Antibody Fv designs against a Burkholderia phage integrase family protein

The binder covers a surface of short helices and connecting loops on a phage integrase family protein from Burkholderia. An alanine-rich, largely nonpolar patch lies under the antibody's light chain, and a neighbouring basic stretch faces mainly the heavy chain. All structures and binding effects described here are inferred by computation, and none has been observed experimentally.

Target sequence: MEASLVEAPRLEHTLEGWFDARLVERLAAAGVATFAQLLALMRARRQRWYNAVPRLGKIGAQRLTDFIAQHPDTLGYL

Starting Fv: VH: EVQLQQSGPELVQPGASVKISCKTSGYTDDDYIMHWVKQSHGKSLEWIGGIDVDDGDTSYKQSFKDKATLTVDKSSSTAYMELNSLTSEDSAVYYCATSFFAYWGQGTLVTVSA VL: DILLTQSPAILSVSPGERVSFSCRASQSVLLFFHWFQQRINGSPRLLIEYATTLLSGIPSRFSGSGSGTDFTLTINSVESEDIADYYCQQIFQDPLTFGSGTKLEIK

The predicted pose of the binder on its target:
């Protein structure tokens, strides 16, 4: 049985529900609430964008980057 | 207790190089960026660059790309900044600081004599 | 580069007064914005992270407000130990940048 209830992430979607709540809270505290804002941060800093977000290390950052890379049709490319 | 201990003050001649150290203790995160900041006489703070202490990857402000070289010795938890071809404009206090700028070294005064 | 413009350059107030420091960014930095205190002969000390979040150990008389481009640091009731220079910083875009500072003087 396929999970047909899962929708694709879009730029206007909030990060809530896509990632664990503590990560979402850390990003939101810095003003990053949506995929569009997350991508804006990643593009503004390029390398080491995650060092701007408290307690976000390389492994967590790679998870976010990998997730975005899985959805190029709706989130685009970095 | 997190502590960033920098090497002592340097008095150098124009054209020389200097290497400043920043030793970290008490920091439990092993995946962080060490930033370097210049504070010129007259109070300006200027970001020089940062180095990933795990893999040594670096990022520099464009104006410092040919002036500063950041390195790290992971085994001693010590980051380094080398400044080359010194001029009087390089006379400043230089700080190291952690990823979130919550912890700063005490500063290293570099004075380039005429 | 994102320019941070601090105003005024000098604030001179009496003990117990409320004081506010202004910092404006040349483009939005969301909440990727910090305030620092630097006492004479000291290193910068982080007071407020992400525009509004007070660091542990910082007195509650300090607060931060704003987002995007306009940011304010406020000291509710100034004490003599607050004599220092105050700097703003953005960490949204490389190169990371600081404001030129505001000097607080106590009469």
């Amino acid at each position: 049985m396929e999970a047909s209830l899962v929708e694709a992430p879009r730029l206007e979607h909030t990060l809530e529900g896509w990632f664990d709540a503590r990560l979402v809270e850390r990003l939101a505290a810095a003003g990053v609430a949506t995929f569009a804002q997350l991508l804006a941060l990643m593009r503004a800093r390029r390398q080491r964008w995650y060092n701007a977000v408290p307690r976000l290390g390389k492994i967590g950052a790679q998870r976010l980057t990998d997730f975005i890379a899985q959805h190029p049709d709706t989130l685009g490319y970095l | 207790e997190v502590q960033l201990q920098q090497s002592g003050p340097e008095l150098v001649q124009p054209g020389a190089s200097v290497k400043i150290s920043c030793k970290t203790s008490g920091y439990t995160d092993d995946d962080y960026i060490m930033h370097w900041v210049k504070q010129s006489h007259g109070k300006s703070l200027e970001w020089i660059g940062g180095i990933d202490v795990d893999d040594g990857d670096t990022s520099y402000k464009q104006s410092f790309k040919d002036k500063a070289t950041l390195t790290v010795d992971k085994s001693s938890s010590t980051a380094y900044m080398e400044l080359n071809s010194l001029t009087s404009e390089d006379s400043a206090v230089y700080y190291c600081a952690t990823s979130f700028f919550a912890y700063w070294g005490q500063g290293t005064l570099v004075t380039v004599s005429a | 580069d994102i320019l941070l413009t601090q105003s005024p350059a000098i604030l001179s107030v009496s003990p117990g007064e409320r004081v506010s420091f202004s910092c404006r960014a040349s483009q939005s930095v969301l909440l990727f914005f910090h305030w620092f205190q630097q006492r004479i002969n000291g290193s910068p000390r982080l007071l407020i992270e992400y525009a509004t979040t007070l660091l542990s150990g910082i007195p509650s008389r300090f607060s931060g407000s704003g987002s995007g481009t306009d940011f304010t640091l406020t000291i509710n009731s100034v004490e003599s130990e607050d004599i220092a220079d105050y700097y703003c910083q953005q960490i949204f875009q490389d190169p990371l940048t600081f404001g030129s500072g505001t000097k607080l003087e106590i009469k």

Numbering is sequential along each chain, with no antibody scheme applied. Binder residues are marked heavy-chain or light-chain, and all others belong to the target.

At the start, light-chain Leu31, Phe32, Tyr50 and Phe92 cover the patch around Ala30, Leu41, Ala44, Ala52 and Pro54. Heavy-chain Phe100 lies against Val53 and Pro54. Aspartates in heavy-chain CDR-H2 pair with Arg48 and Lys58, and light-chain Asp94 pairs with Arg45. Each design is built from and compared with the reference, the best design so far, which is initially the starting Fv.

1. With heavy-chain I33F, D55T and G56N, the design ranks worse. Heavy-chain Asp55 forms salt bridges with Arg48 and Lys58, whereas the neutral threonine only grazes Lys58. The phenylalanine keeps little of the isoleucine's packing against Asn51, and heavy-chain position 56 has no lasting contact in either form. Lost charge pairing is a plausible cause, though the replacements are not tested separately.

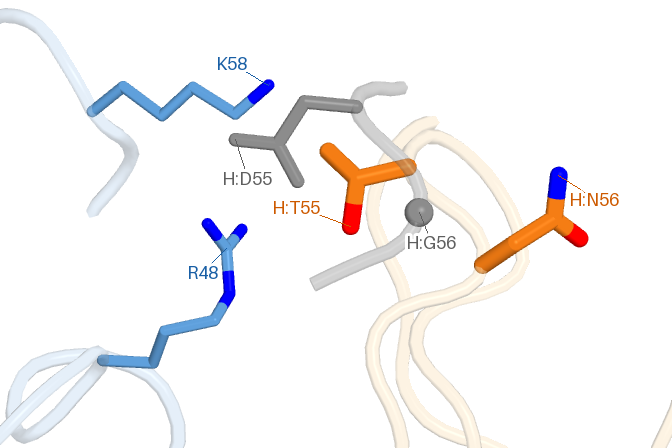
Heavy-chain D55T and G56N near Arg48 and Lys58, with old side chains in gray, new ones in orange and target residues in blue. Dashes in these pictures mark polar contacts in a single prediction; the description keeps to bonds found in a majority of the models.

2. Heavy-chain D54N with light-chain F32R and F92Y ranks far worse, and the complex cannot be modelled reliably. In the reference, light-chain Phe32 covers Ala30, Val32, Leu41, Ala52 and Val53, and light-chain Phe92 covers Ala40, Leu41 and Ala44. A charge and a hydroxyl may be costly to bury on such nonpolar ground. Heavy-chain Asp54 has no regular contact to lose.

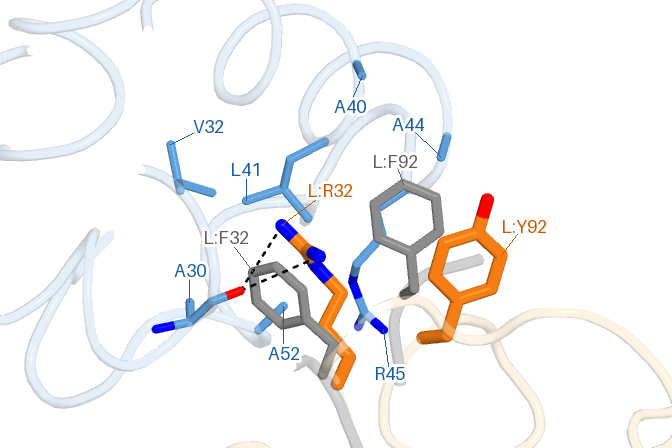
Light-chain F32R and F92Y with Ala30, Val32, Leu41, Ala44 and Ala52.

3. Light-chain L31K makes the modelled interaction stronger, and this design becomes the reference. Like the leucine, the lysine rests on Ala30 and Gly31 and makes a backbone-to-backbone hydrogen bond with Ala30. Its long aliphatic stem can supply packing while the charged tip stays in water, but the unchanged contacts do not explain the gain.

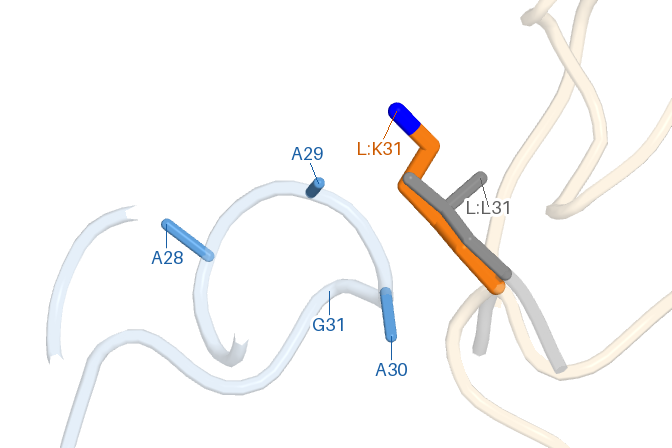
Light-chain L31K beside Ala28, Ala29, Ala30 and Gly31.

4. Light-chain Y50M underperforms in silico by a wide margin. Methionine still lies against Ala30 and Pro54, but it cannot reproduce the tyrosine's hydrogen bond to the Ala52 backbone. Elsewhere, heavy-chain Asp30 gains a hydrogen bond to the Arg55 backbone and heavy-chain Tyr32 meets the target's Tyr50, without making up the loss. Nonpolar bulk alone appears insufficient here.

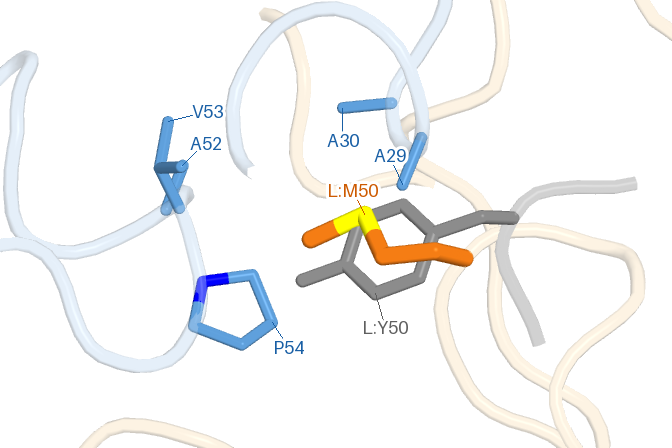
Light-chain Y50M among Ala30, Ala52 and Pro54.

5. The design carrying heavy-chain D30K and light-chain L30R and D94I ranks much worse, with no dependable placement on the target. In the reference, heavy-chain Asp30 brushes Arg55, light-chain Leu30 rests on Gln37, and light-chain Asp94 pairs with Arg45. Every replacement makes the binder more positive, which probably suits this arginine-rich surface poorly.

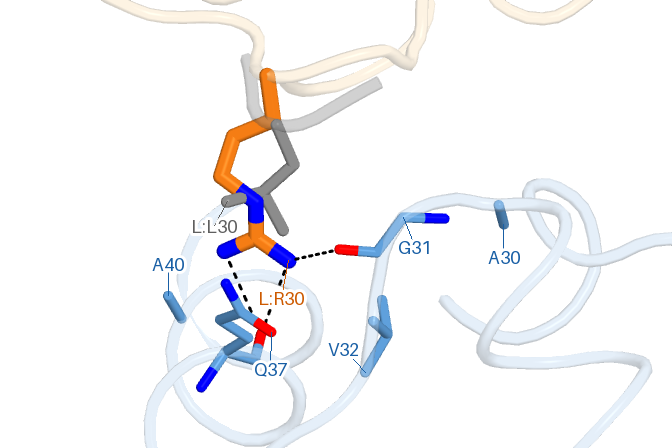
Light-chain L30R near Gly31, Gln37 and Ala40.

6. After light-chain F92L, the modelled interaction gets weaker. Leucine keeps Leu41 and Ala44 and adds a hydrogen bond from its backbone to Arg45, but it no longer reaches Ala40. Light-chain Leu30 also leaves Gln37, and light-chain Gln93 leaves Ala44. The broad phenyl ring seems to cover this helix face better and help seat its neighbours.

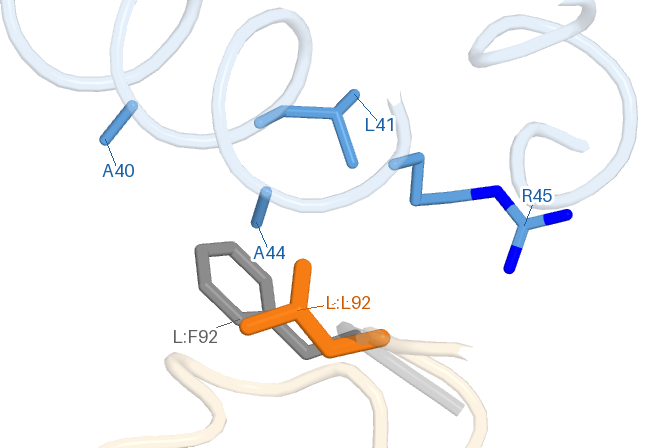
Light-chain F92L against Ala40, Leu41, Ala44 and Arg45.

7. Heavy-chain F100E with light-chain Y50D and D94N ranks far below the reference. The glutamate trades packing on Val53 and Pro54 for contact with Asn51 and a salt bridge to Arg45, while keeping Ala52. The asparagine gives up its position's bridge to Arg45 and bonds to Ala44 through the backbone, and heavy-chain Asp52 gains packing on Arg48. Light-chain Asp50 retains only Pro54. Given design 4, losing the tyrosine is a likely contributor.

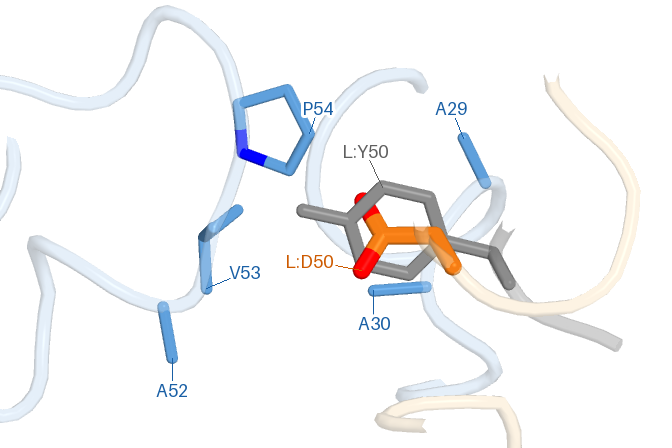
Light-chain Y50D with Ala30, Ala52 and Pro54.

8. Light-chain Y50K leaves the modelled interaction much weaker. The lysine lies along Ala29 and Ala30, abandoning Pro54 and the hydrogen bond to Ala52. New packing of heavy-chain Phe100 on Asn51 does not compensate. As with methionine, a flexible chain seems a poor substitute for a rigid ring that both packs and positions a hydroxyl.

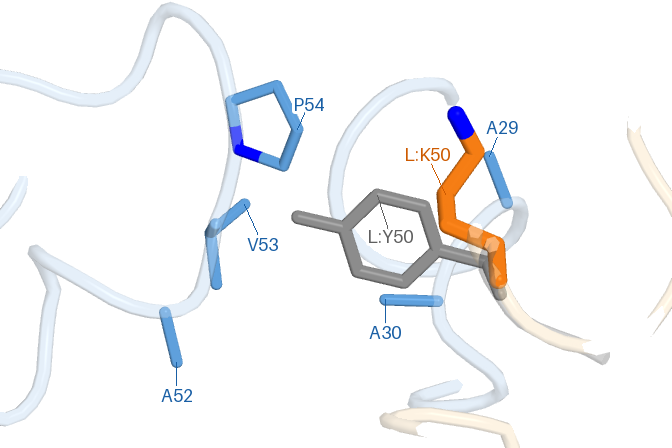
Light-chain Y50K near Ala29, Ala30, Ala52 and Pro54.

9. Combining heavy-chain D52S with light-chain K31W and F32L gives a design that ranks far worse. Serine loses the salt bridge to Arg48. Tryptophan extends to Val32 and Gln37 and still bonds to the Ala30 backbone, but the leucine next to it holds only Leu41. Light-chain Tyr50 gains Ala29, while light-chain Leu30 loses Gln37 and light-chain Phe92 loses Ala40 and Leu41. The bulky indole may displace its neighbours, although the missing bridge could matter as much.

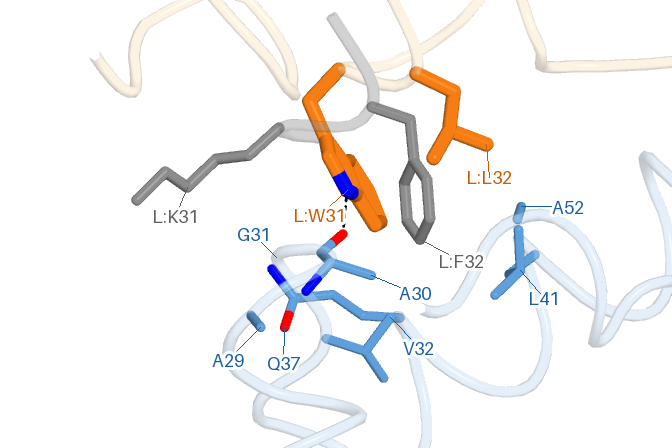
Light-chain K31W and F32L with Ala30, Gly31, Val32, Gln37 and Leu41.

10. Heavy-chain D30E with light-chain F32L and Y50S underperforms in silico. The leucine keeps Ala30, Leu41 and Ala52 but not Val32 or Val53. The small serine only skims Ala29 and Pro54, without the bond to Ala52. New contacts may soften the loss: the glutamate settles against Arg55, heavy-chain Tyr32 meets the target's Tyr50, and salt bridges join heavy-chain Asp54 to Lys58 and light-chain Glu49 to Arg55.

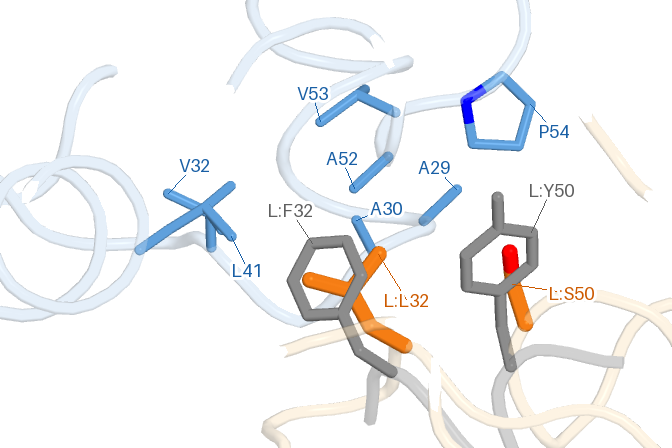
Light-chain F32L and Y50S with Ala29, Ala30, Leu41, Ala52 and Pro54.

11. With light-chain L30F, the design ranks worse. The ring keeps the leucine's contact with Gln37 and adds Ala40, so the contacts offer no clear reason for the decline. Covering more surface does not by itself strengthen predicted binding.

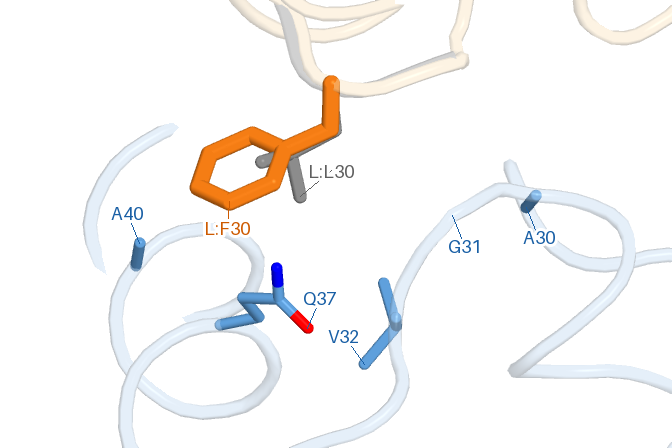
Light-chain L30F beside Gln37 and Ala40.

12. Light-chain F32A, F33L and D94E together rank about level with the reference, which is retained. Alanine gives up nearly all the ring's packing, the glutamate preserves the Arg45 salt bridge, and light-chain position 33 stays out of steady contact. Heavy-chain Phe100 leaves Ala52 and Val53, while light-chain Tyr50 gains Ala29 and Ala52 and heavy-chain Tyr32 reaches the target's Tyr50. This suggests that neighbours can compensate for a smaller residue at light-chain position 32.

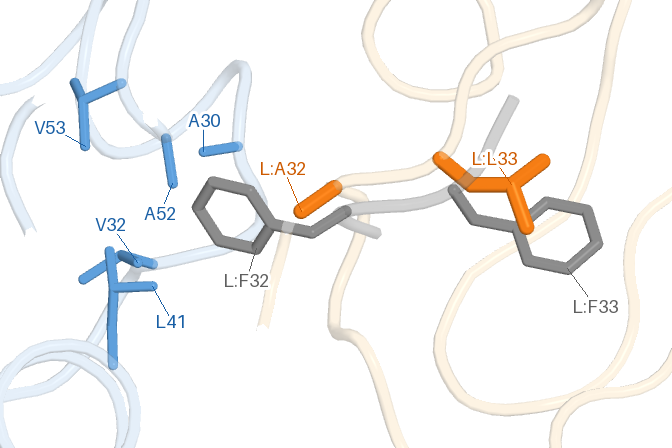
Light-chain F32A and F33L near Ala30, Val32, Leu41, Ala52 and Val53.

13. Heavy-chain I33P and D57E with light-chain D94E outperform the reference in silico, and all three are carried forward. Proline lies against Asn51 as isoleucine does, and the glutamates keep the aspartates' salt bridges, to Arg48 and Arg45 respectively. Longer acidic side chains may reach the arginines more comfortably, and proline may stiffen its loop. The contact partners are unchanged, however, and no single replacement can be credited.

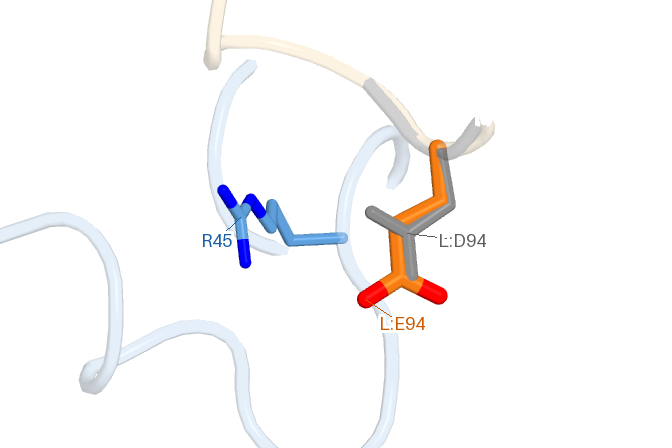
Light-chain D94E facing Arg45.

14. Light-chain F92D ranks far worse and yields no trustworthy model of the complex. It puts a short, charged side chain where the ring covers Ala40, Leu41 and Ala44. These residues offer a carboxylate no partner to repay the loss of water, so a negative charge appears unwelcome here even with arginines nearby.

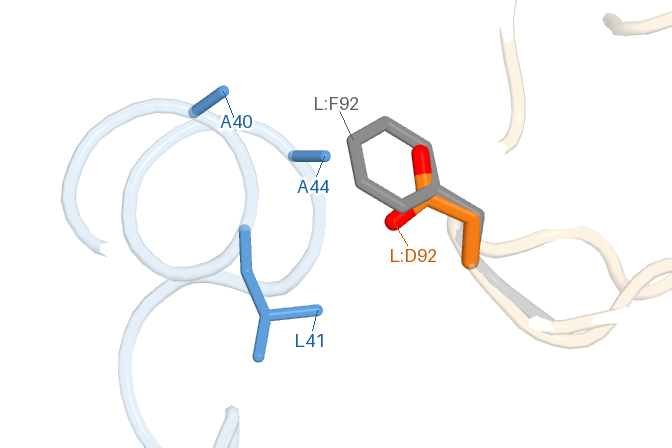
Light-chain F92D, laid onto the earlier design's pose, with Ala40, Leu41 and Ala44.

15. With heavy-chain D54S and F100H and light-chain F32I, the modelled interaction gets stronger, and the design becomes the new reference. Histidine exchanges packing on Ala52, Val53 and Pro54 for a hydrogen bond to the Asn51 backbone. Isoleucine keeps Ala30, Leu41 and Ala52 but releases Val32 and Val53, and light-chain Tyr50 spreads onto Ala29 and Ala52, as in design 12. Heavy-chain position 54 remains without steady contact. The new bond and the repacking may both help, but their shares are unknown.

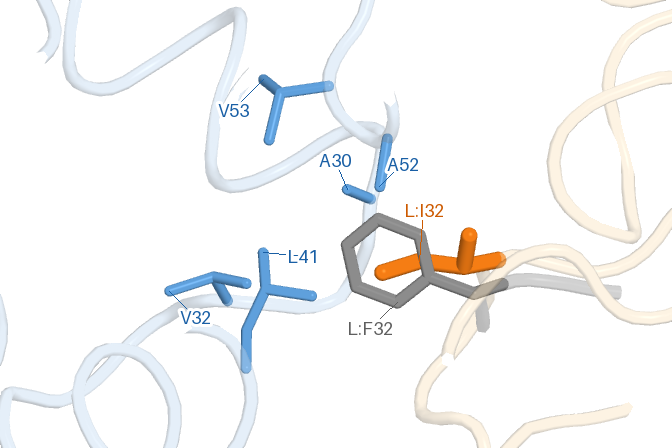
Light-chain F32I among Ala30, Val32, Leu41, Ala52 and Val53.

16. Light-chain K31H underperforms in silico. Histidine retains the backbone hydrogen bond with Ala30 and the packing on Ala30 and Gly31, so the contacts do not account for the difference. Together with design 3, this hints that lysine's charge or flexibility is useful at this position.

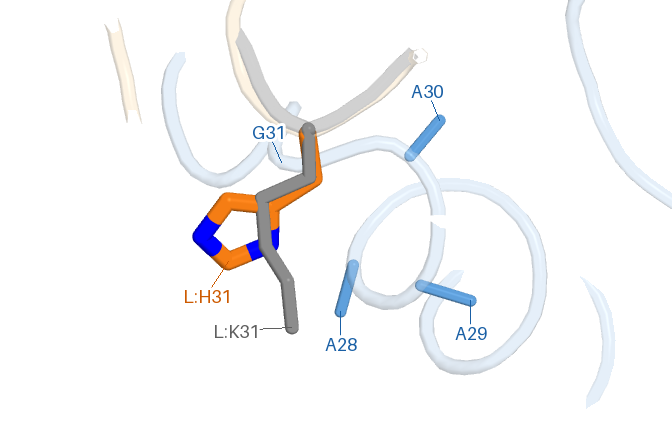
Light-chain K31H beside Ala29, Ala30 and Gly31.

17. Heavy-chain H100E leaves the ranking essentially unchanged, and the reference keeps histidine. Glutamate swaps the hydrogen bond to the Asn51 backbone for packing on that residue and a salt bridge with Arg45. The backbone of heavy-chain Asp31 now bonds to Asn51, and light-chain Tyr50 gains Val53 while losing Ala29. The exchange appears even, which suggests that this glutamate is not the main problem in design 7.

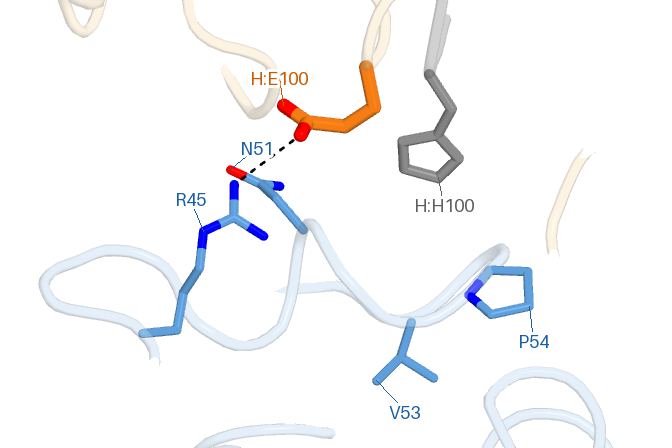
Heavy-chain H100E with Arg45, Asn51, Val53 and Pro54.

18. Heavy-chain P33Y and D55H with light-chain F92E rank much worse, and the binder's position becomes uncertain. The replacements put a large ring where proline meets Asn51, remove the acid that pairs with Arg48 and Lys58, and bring a charge to the Ala40, Leu41 and Ala44 face. By analogy with design 14, the glutamate could be enough, but it is not tested alone.

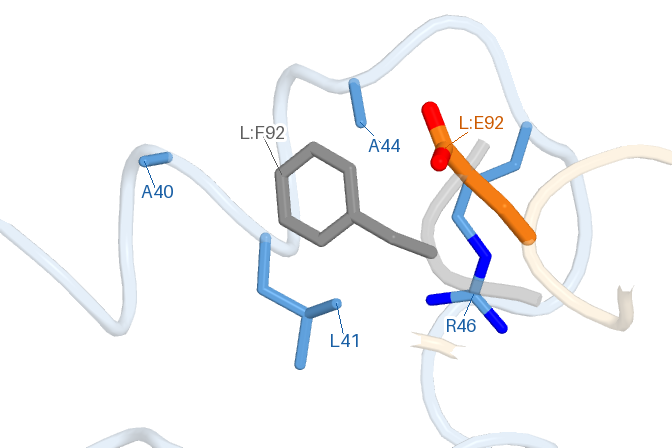
Light-chain F92E near Ala40, Leu41, Ala44 and Arg46.

The best design overall is design 15, which ranks far better than the start and has a confidently predicted interface. It carries heavy-chain I33P, D54S, D57E and F100H and light-chain L31K, F32I and D94E.

Final Fv: VH: EVQLQQSGPELVQPGASVKISCKTSGYTDDDYPMHWVKQSHGKSLEWIGGIDVSDGETSYKQSFKDKATLTVDKSSSTAYMELNSLTSEDSAVYYCATSHFAYWGQGTLVTVSA VL: DILLTQSPAILSVSPGERVSFSCRASQSVLKIFHWFQQRINGSPRLLIEYATTLLSGIPSRFSGSGSGTDFTLTINSVESEDIADYYCQQIFQEPLTFGSGTKLEIK

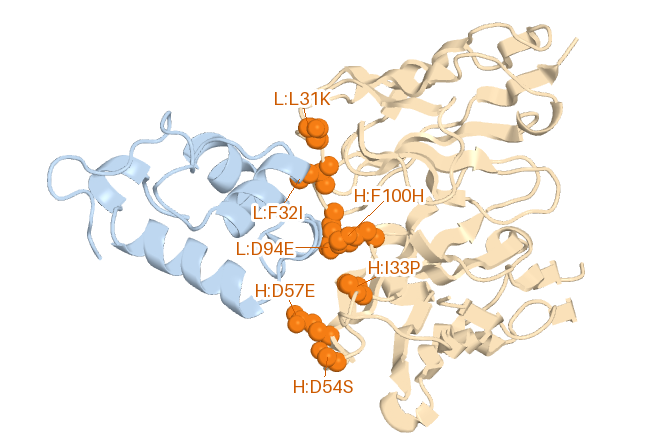
The whole final complex, with the target in pale blue, the binder in pale orange and side chains that differ from the start as orange spheres.

On the nonpolar patch, the predictions favor two aromatic anchors: light-chain Tyr50, which spans Ala30 and Pro54 and bonds to the Ala52 backbone, and light-chain Phe92, which covers Ala40, Leu41 and Ala44. Every design that replaces either ranks worse. Light-chain position 32 needs no ring, and a compact isoleucine fits in the context of design 15. Lysine is preferred at light-chain position 31, and leucine over phenylalanine at light-chain position 30.

On the basic side, the predictions favor keeping acids at heavy-chain positions 52, 55 and 57, facing Arg48 and Lys58, though that evidence comes from combined replacements. The support for an acid at light-chain position 94 is less certain, since its bridge to Arg45 is not among the final model's contacts. Near Asn51, proline is accommodated at heavy-chain position 33, and either histidine or glutamate serves at heavy-chain position 100. The changes to avoid are putting charge on the patch around Leu41, losing the tyrosine's hydrogen bond, removing the acids that face Arg48, and adding bulk merely to touch more of the target.